How can a small helical protein grip a surface where oily side chains lie among charged ones? It has to cover the nonpolar patches without stranding a charge away from water or a partner. Here that surface belongs to a lytic transglycosylase domain-containing protein from Veillonella sp. All structures below are models, so every effect on binding is a prediction rather than a measurement.

Target sequence: MPGLVSATTLENYIATYNPQQASQISYNIIQVSNKYQLDPLLVSSIYSIESKYNNNAVSSAGALGIAQLLPETAMEMGSDPYSIESNIDGGAKYFRMMVDLHANKGDEKYNYALASYNAGPGNVVDSIPSYTYGYIQDVNDEYLHQKSIITDISSTYSIKPIVGNNNSIETNPINSATDKQRLLAKLQLLKKLYELKANIH

Starting minibinder: MRPLRFDDPADRAVVREAFRALRIETNALRSGLTDPAEQAAVIEKERRVFHAMLPLVRSDPGDVDPDDVEDLLDAIEDLLAS

Backbone model:
């Protein structure tokens, strides 16, 4: 094509998905990327794939907001997943932790981090599960697209291609808690809260 | 009868499992609904529970406000009544 579509900003790119909140979202992506030493276009690409920058997004598994944080993950990150600024911060913090967890993987560490972000770190121990390959490919494709059209952001992330196909189911592992396990967890929560209440008195 | 502490690994595990259990229950509630307004109402109750838990998880044990405990219990009861 004669020239790419006119050079655009991160804000204008996000506005194609979420015009009302694009300014807030782009600003916070830049801030948290600096804070956690991440490529802002990689963070943006993760959030594009996770939610299309919609902080009202709720997955079937209960993942919340722009970064698609599970409530328990948000709590561990010290994040309020219902706040745009805090959801974006928690997602970047979580991704930084996944990158650091896999520091020993050399130039594969970002693929391991993406797999861990998608599937949970407990499912990414010695190898990247093939059911996460589609997610990793989607994020990397999105990154290449954003890098090609967004000119107001410096980019440093180097993609290590992941090679795989659709031999496995491309899904996040679903928690397999049974109805009985759910009831026991509710009872444990209530018991702990009553113990806390009694201790205060 | 010890208070929950976020910096205690055993208490973090209990809190993590509590939030996970809450997520599983609210997913079940939402998946049974087809009306977006009803789904949004469940999400707001989830949000209320999450926000009621934060002060308890983040407080030092001696600083826990009994009103915060009551608020959390009320939010959970309201959610589970859905």
């Amino acid at each position: 094509m004669p020239g790419l579509v006119s050079a655009t900003t991160l804000e204008n790119y996000i506005a194609t998905y979420n015009p009302q909140q694009a300014s807030q979202i782009s600003y916070n992506i830049i801030q948290v990327s600096n804070k956690y030493q991440l490529d802002p276009l990689l963070v943006s690409s993760i959030y594009s794939i996770e939610s299309k920058y919609n902080n009202n997004a709720v997955s079937s598994a209960g993942a919340l907001g722009i970064a698609q944080l599970l409530p328990e993950t948000a709590m561990e990150m010290g994040s309020d997943p219902y706040s745009i600024e805090s959801n974006i911060d928690g997602g970047a913090k979580y991704f930084r932790m996944m990158v650091d967890l896999h520091a020993n993987k050399g130039d594969e560490k970002y693929n391991y981090a993406l797999a861990s972000y998608n599937a949970g770190p407990g499912n990414v121990v010695d190898s990247i599960p093939s059911y996460t390959y589609g997610y990793i490919q989607d994020v990397n494709d999105e990154y290449l697209h954003q890098k090609s059209i967004i000119t107001d952001i410096s980019s440093t992330y180097s993609i290590k291609p992941i090679v795989g196909n659709n031999n496995s189911i491309e899904t996040n592992p679903i928690n397999s808690a049974t109805d009985k396990q759910r009831l026991l967890a509710k009872l444990q929560l209530l018991k702990k809260l009553y113990e806390l209440k009694a201790n205060i008195h | 009868m010890r208070p929950l502490r976020f910096d205690d690994p055993a208490d973090r595990a209990v809190v993590r499992e509590a939030f996970r259990a809450l997520r599983i229950e609210t997913n079940a509630l939402r998946s049974g609904l087809t009306d977006p307004a009803e789904q949004a109402a469940v999400i707001e109750k989830e949000r209320r529970v999450f926000h009621a838990m934060l002060p308890l998880v983040r407080s030092d044990p001696g600083d826990v406000d009994p009103d915060d405990v009551e608020d959390l219990l009320d939010a959970i009861e309201d959610l589970l009544a859905s």

The binder's three helices meet the target around residues 58–82 and along a helix near its C-terminus. All edits are in the binder, and each trial is compared with the reference, the best design so far.

Q: What happens with glutamate in place of Ile24 and tryptophan in place of Phe50?

A: The design ranks worse and has no reliable pose. In the reference, Ile24 rests against target Arg182, while Phe50 nestles among target Pro71, Met75, Asp80, Pro81 and Tyr82. Tryptophan may be too bulky there, though either edit could be responsible.

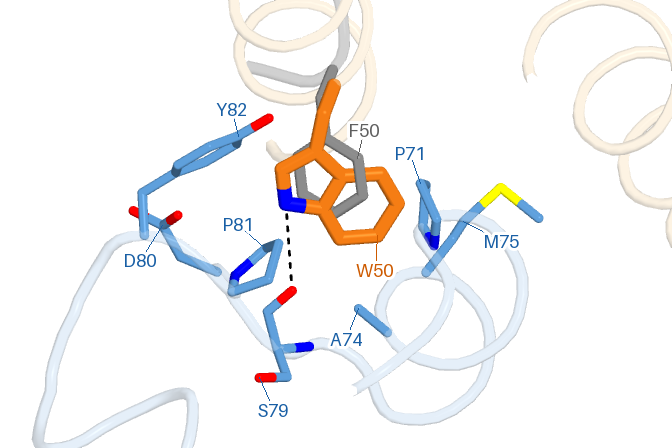
Tryptophan in place of Phe50 near target Pro71, Met75 and Tyr82, with the old side chain gray, the new one orange and target residues blue. Throughout, dashed lines are the polar contacts of just the one model drawn; the text goes by what most predictions agree on, which may be fewer bonds.

Q: What about glutamate in place of Ile24 with leucine in place of Met53?

A: This pair is predicted to bind better, and both edits enter the reference. Glu24 only grazes target Arg182, but Leu53 packs against target Met75, where Met53 made no steady contact. That nonpolar contact may explain the gain. Since Glu24 is tolerated here, tryptophan looks the likelier cause of the previous loss.

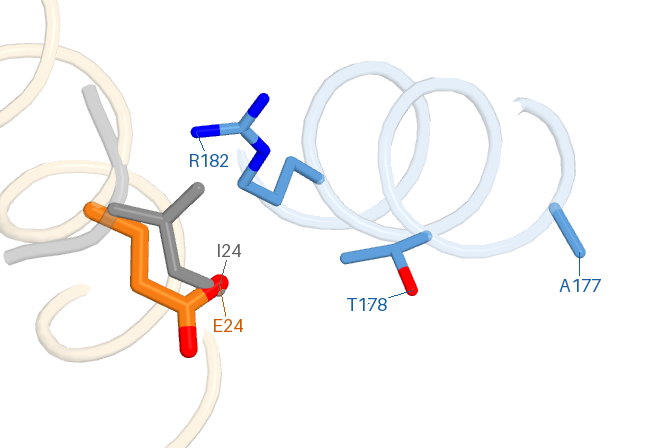
Glutamate in place of Ile24, beside target Thr178 and Arg182.

Q: How does leucine in place of Arg30 fare with tyrosine in place of Phe50?

A: It ranks far worse, and its placement is uncertain. Leucine cannot make Arg30's hydrogen bond to the backbone of target Ser59, and tyrosine brings a hydroxyl into Phe50's largely nonpolar pocket. Either could be costly.

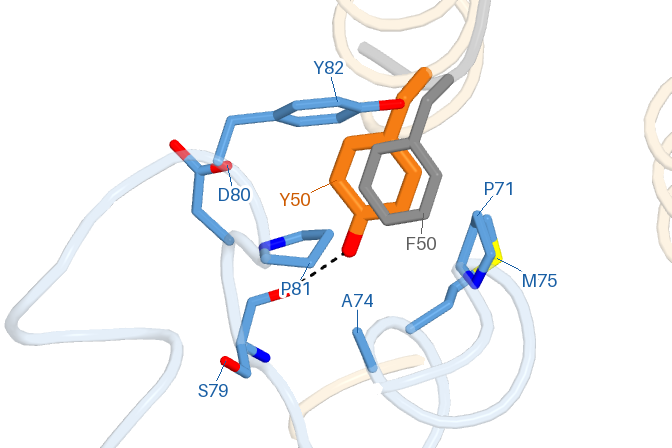
Tyrosine in place of Phe50, among target Pro71, Met75, Pro81 and Tyr82.

Q: And tyrosine in place of Arg16 with histidine in place of Leu73?

A: The variant is predicted to bind far worse, with no dependable pose. In the reference, Arg16 lies against target Met75, and Leu73, on the third helix, meets target Leu193, Tyr194 and Lys197. Polar histidine may suit that greasy contact poorly.

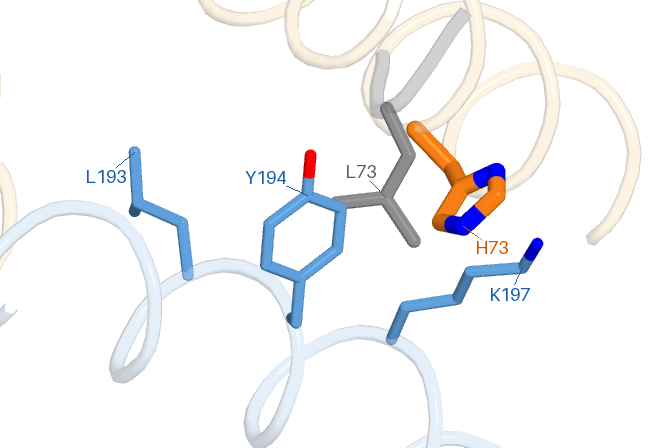
Histidine in place of Leu73, by target Leu193, Tyr194 and Lys197.

Q: What follows from glycine in place of Arg20 and glutamine in place of Arg23?

A: The result ranks far worse and cannot be placed with confidence. Both arginines form salt bridges with target Glu72, and Arg23 also hydrogen-bonds to the backbone of target Ala61. The edits remove both positive charges, and glycine may also loosen the first helix.

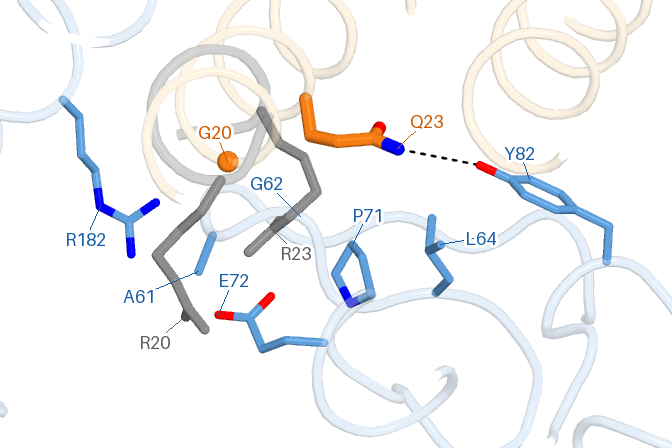
Glycine in place of Arg20 and glutamine in place of Arg23, near target Ala61, Pro71 and Glu72.

Q: What if tyrosine in place of Arg16 is paired with leucine in place of Glu25?

A: The pair ranks worse, without a trustworthy pose. Leucine gives up Glu25's salt bridge to target Lys186, and tyrosine removes a positive charge near target Glu72 and Glu76. Tyr16 features in both this loss and an earlier one, which casts suspicion on it without isolating it.

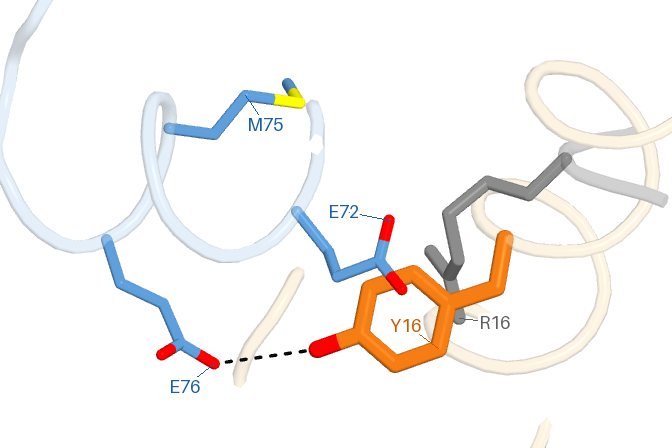
Tyrosine in place of Arg16, beside target Glu72, Met75 and Glu76.

Q: How do threonine in place of Asn27 and isoleucine in place of Val69 do?

A: They are predicted to bind worse, and the pose is unresolved. Asn27 hydrogen-bonds to the backbone of target Ala61, while Val69 touches target Leu196 and Ile200. These contacts do not reveal which edit hurts.

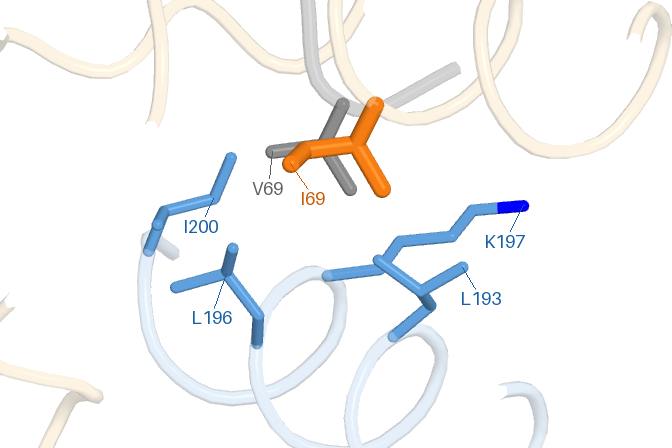
Isoleucine in place of Val69, near target Leu193, Leu196 and Ile200.

Q: What comes of glutamate in place of Pro66 and phenylalanine in place of Leu80?

A: This design ranks worse, with no convincing pose. Pro66 sits against target Ile200, and Leu80 against target Lys186. A charge beside isoleucine may be unwelcome, or the larger ring may fit poorly.

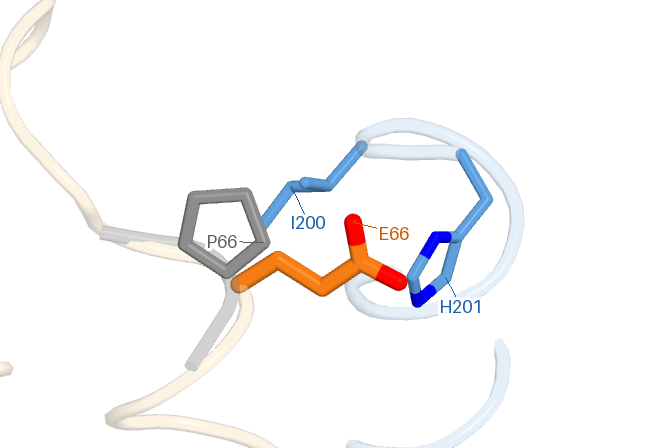
Glutamate in place of Pro66, overlaid on the earlier design's pose, near target Ile200 and His201.

Q: And methionine in place of Glu46 with leucine in place of Pro66?

A: The variant ranks far worse, and its position is unclear. Glu46 only brushes target Tyr82, so the contacts explain little. Both replacements for Pro66 accompany losses, hinting that proline's rigid backbone matters at the start of the third helix.

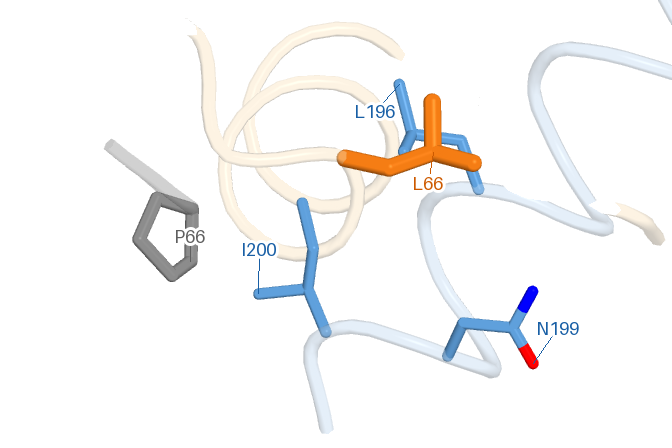
Leucine in place of Pro66, overlaid on the earlier design's pose, near target Leu196, Asn199 and Ile200.

Q: What is the effect of alanine in place of Val15 and lysine in place of Arg47?

A: The design is predicted to bind far better and becomes the reference. The edited positions keep their contacts: 15 skims target Leu189, and 47 leans on target Tyr82. Elsewhere, Arg20 gains a salt bridge to target Glu76, Arg30 a hydrogen bond to the backbone of target Ser60, and Glu46 one to Tyr82, while Val69 leaves target Ile200. Smaller side chains may let these polar groups settle, but neither edit can claim the credit alone.

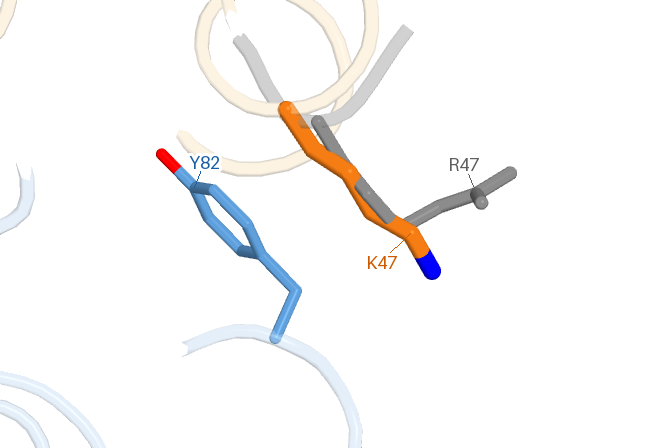
Lysine in place of Arg47, against target Tyr82.

Q: What about isoleucine in place of Leu53 and phenylalanine in place of Val69?

A: Together they rank worse. Ile53 hardly reaches target Met75, which Leu53 covers. Phe69 keeps target Leu193 but trades Leu196 for Lys197. The binder shifts, and Leu4, Arg16 and Ala18 each lose a contact, suggesting that the new shapes disturb the wider fit.

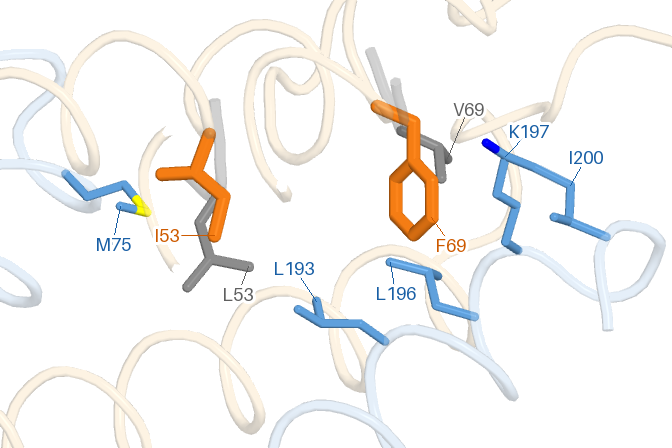
Isoleucine in place of Leu53 and phenylalanine in place of Val69, with target Met75, Leu193, Leu196 and Lys197.

Q: How does valine in place of Ala15 fare with leucine in place of Phe50?

A: It is predicted to bind far worse, with no settled pose. Valine undoes part of the last accepted pair, at a position that just reaches target Leu189. Leucine removes the ring seated among target Pro71, Ala74, Met75, Asp80, Pro81 and Tyr82. Larger, more polar and smaller replacements all accompany losses, so this pocket probably favors phenylalanine.

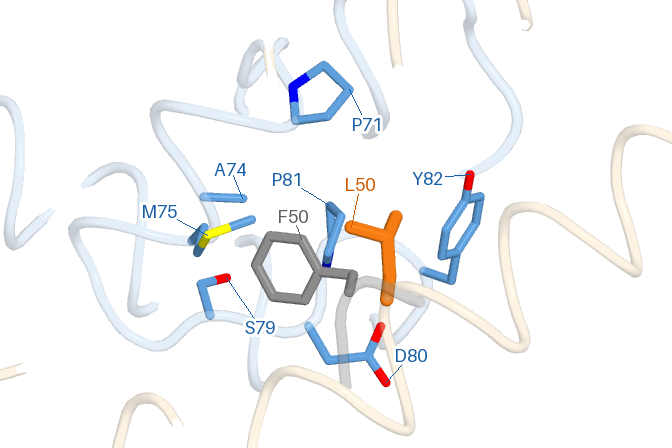
Leucine in place of Phe50, among target Pro71, Ala74, Met75 and Tyr82.

Q: What happens with serine in place of Pro3 and proline in place of Glu46?

A: The pair ranks far worse and finds no reliable placement. Pro3 has only a glancing contact with target Glu195. Glu46 seems the greater loss, since proline cannot keep its hydrogen bond to target Tyr82 and may kink the second helix.

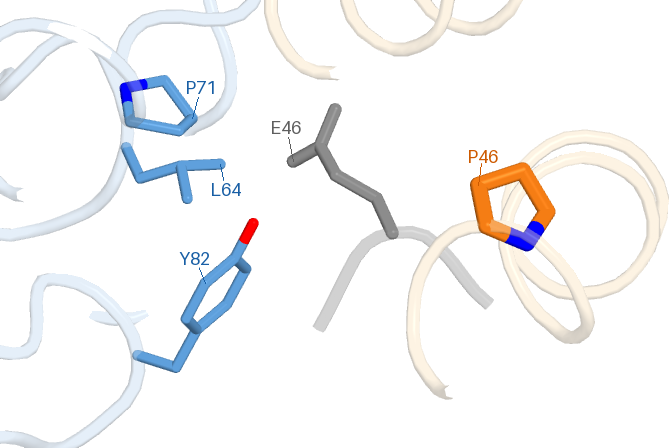
Proline in place of Glu46, overlaid on the earlier design's pose, near target Leu64, Pro71 and Tyr82.

Q: And leucine in place of Glu25 with valine in place of Asn27?

A: This variant ranks far better, and both edits are carried forward. Leu25 exchanges the salt bridge with target Lys186 for packing against Lys186 and Ala185, plausibly using lysine's hydrocarbon stem. Val27, like Asn27, rests on target Ala61. As the binder shifts, Arg16 gains a salt bridge to target Glu76 and Glu17 meets target Lys192, while Leu4 and Ala18 lose contacts. Leu25's earlier setback may therefore reflect its partner, Tyr16.

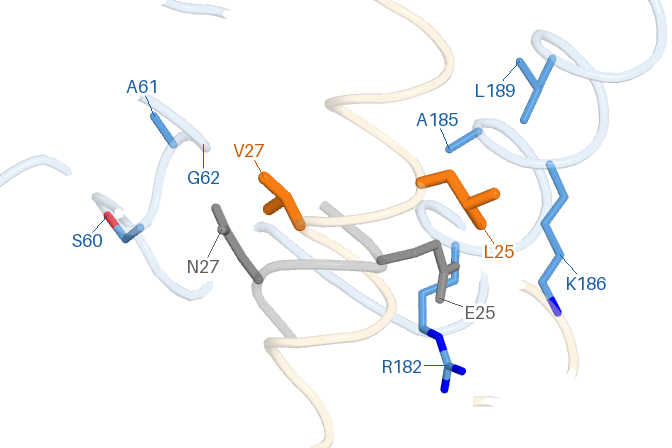
Leucine in place of Glu25 and valine in place of Asn27, with target Ala61, Ala185 and Lys186.

Q: What follows from leucine in place of Phe6 and tryptophan in place of Ala18?

A: The design is predicted to bind better and takes over as the reference. Leu6 reaches target Met75, where Phe6 had no lasting contact. Ala18 scarcely meets target Leu189 and Lys192, whereas Trp18 lies against Lys192 and Leu196. Arg30, Leu56 and Leu73 also gain contacts with target Val58, Leu196 and Leu193, respectively. Broader nonpolar coverage may explain the improvement.

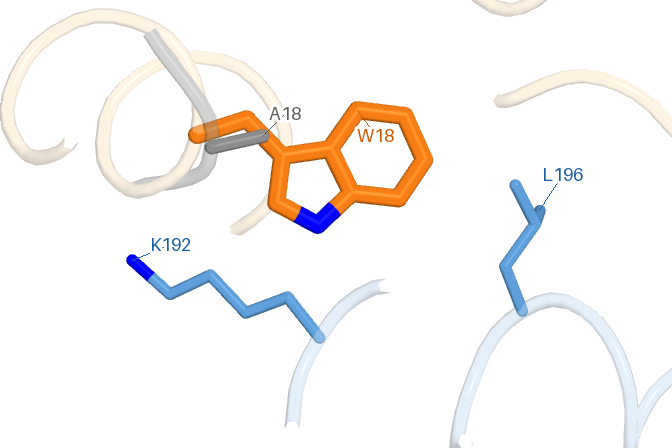
Tryptophan in place of Ala18, against target Lys192 and Leu196.

This last design is the best overall. It ranks far better than the start, and its interface is modeled with confidence.

Final sequence: MRPLRLDDPADRAVAREWFRALRELTVALRSGLTDPAEQAAVIEKEKRVFHALLPLVRSDPGDVDPDDVEDLLDAIEDLLAS

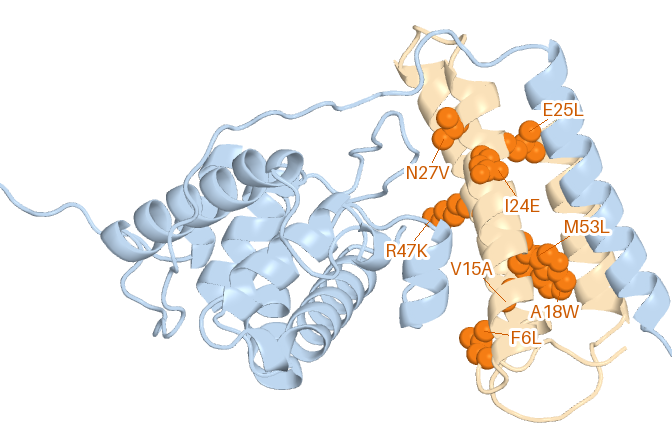
The final complex, with the target pale blue, the binder pale orange and side chains that differ from the start as orange spheres.

Since the edits come in pairs, preferences at single positions remain inferences. The predictions favor phenylalanine at binder position 50, in the pocket formed by target Pro71, Met75, Pro81 and Tyr82, with Leu6, Ala15 and Phe19 also covering Met75. They favor arginines at 16, 20 and 23 facing target Glu72 and Glu76, with hydrogen bonds from Arg23 and Arg30 to the target's loop backbone, Glu46 to target Tyr82, and His51 to target Asp80. Along the target's C-terminal helix, they favor nonpolar side chains such as Trp18, Leu25 and Leu73, even against lysines.

The predictions argue against replacing Phe50, stripping the arginines, putting proline within the second helix, altering Pro66, enlarging Val69 or making position 73 polar.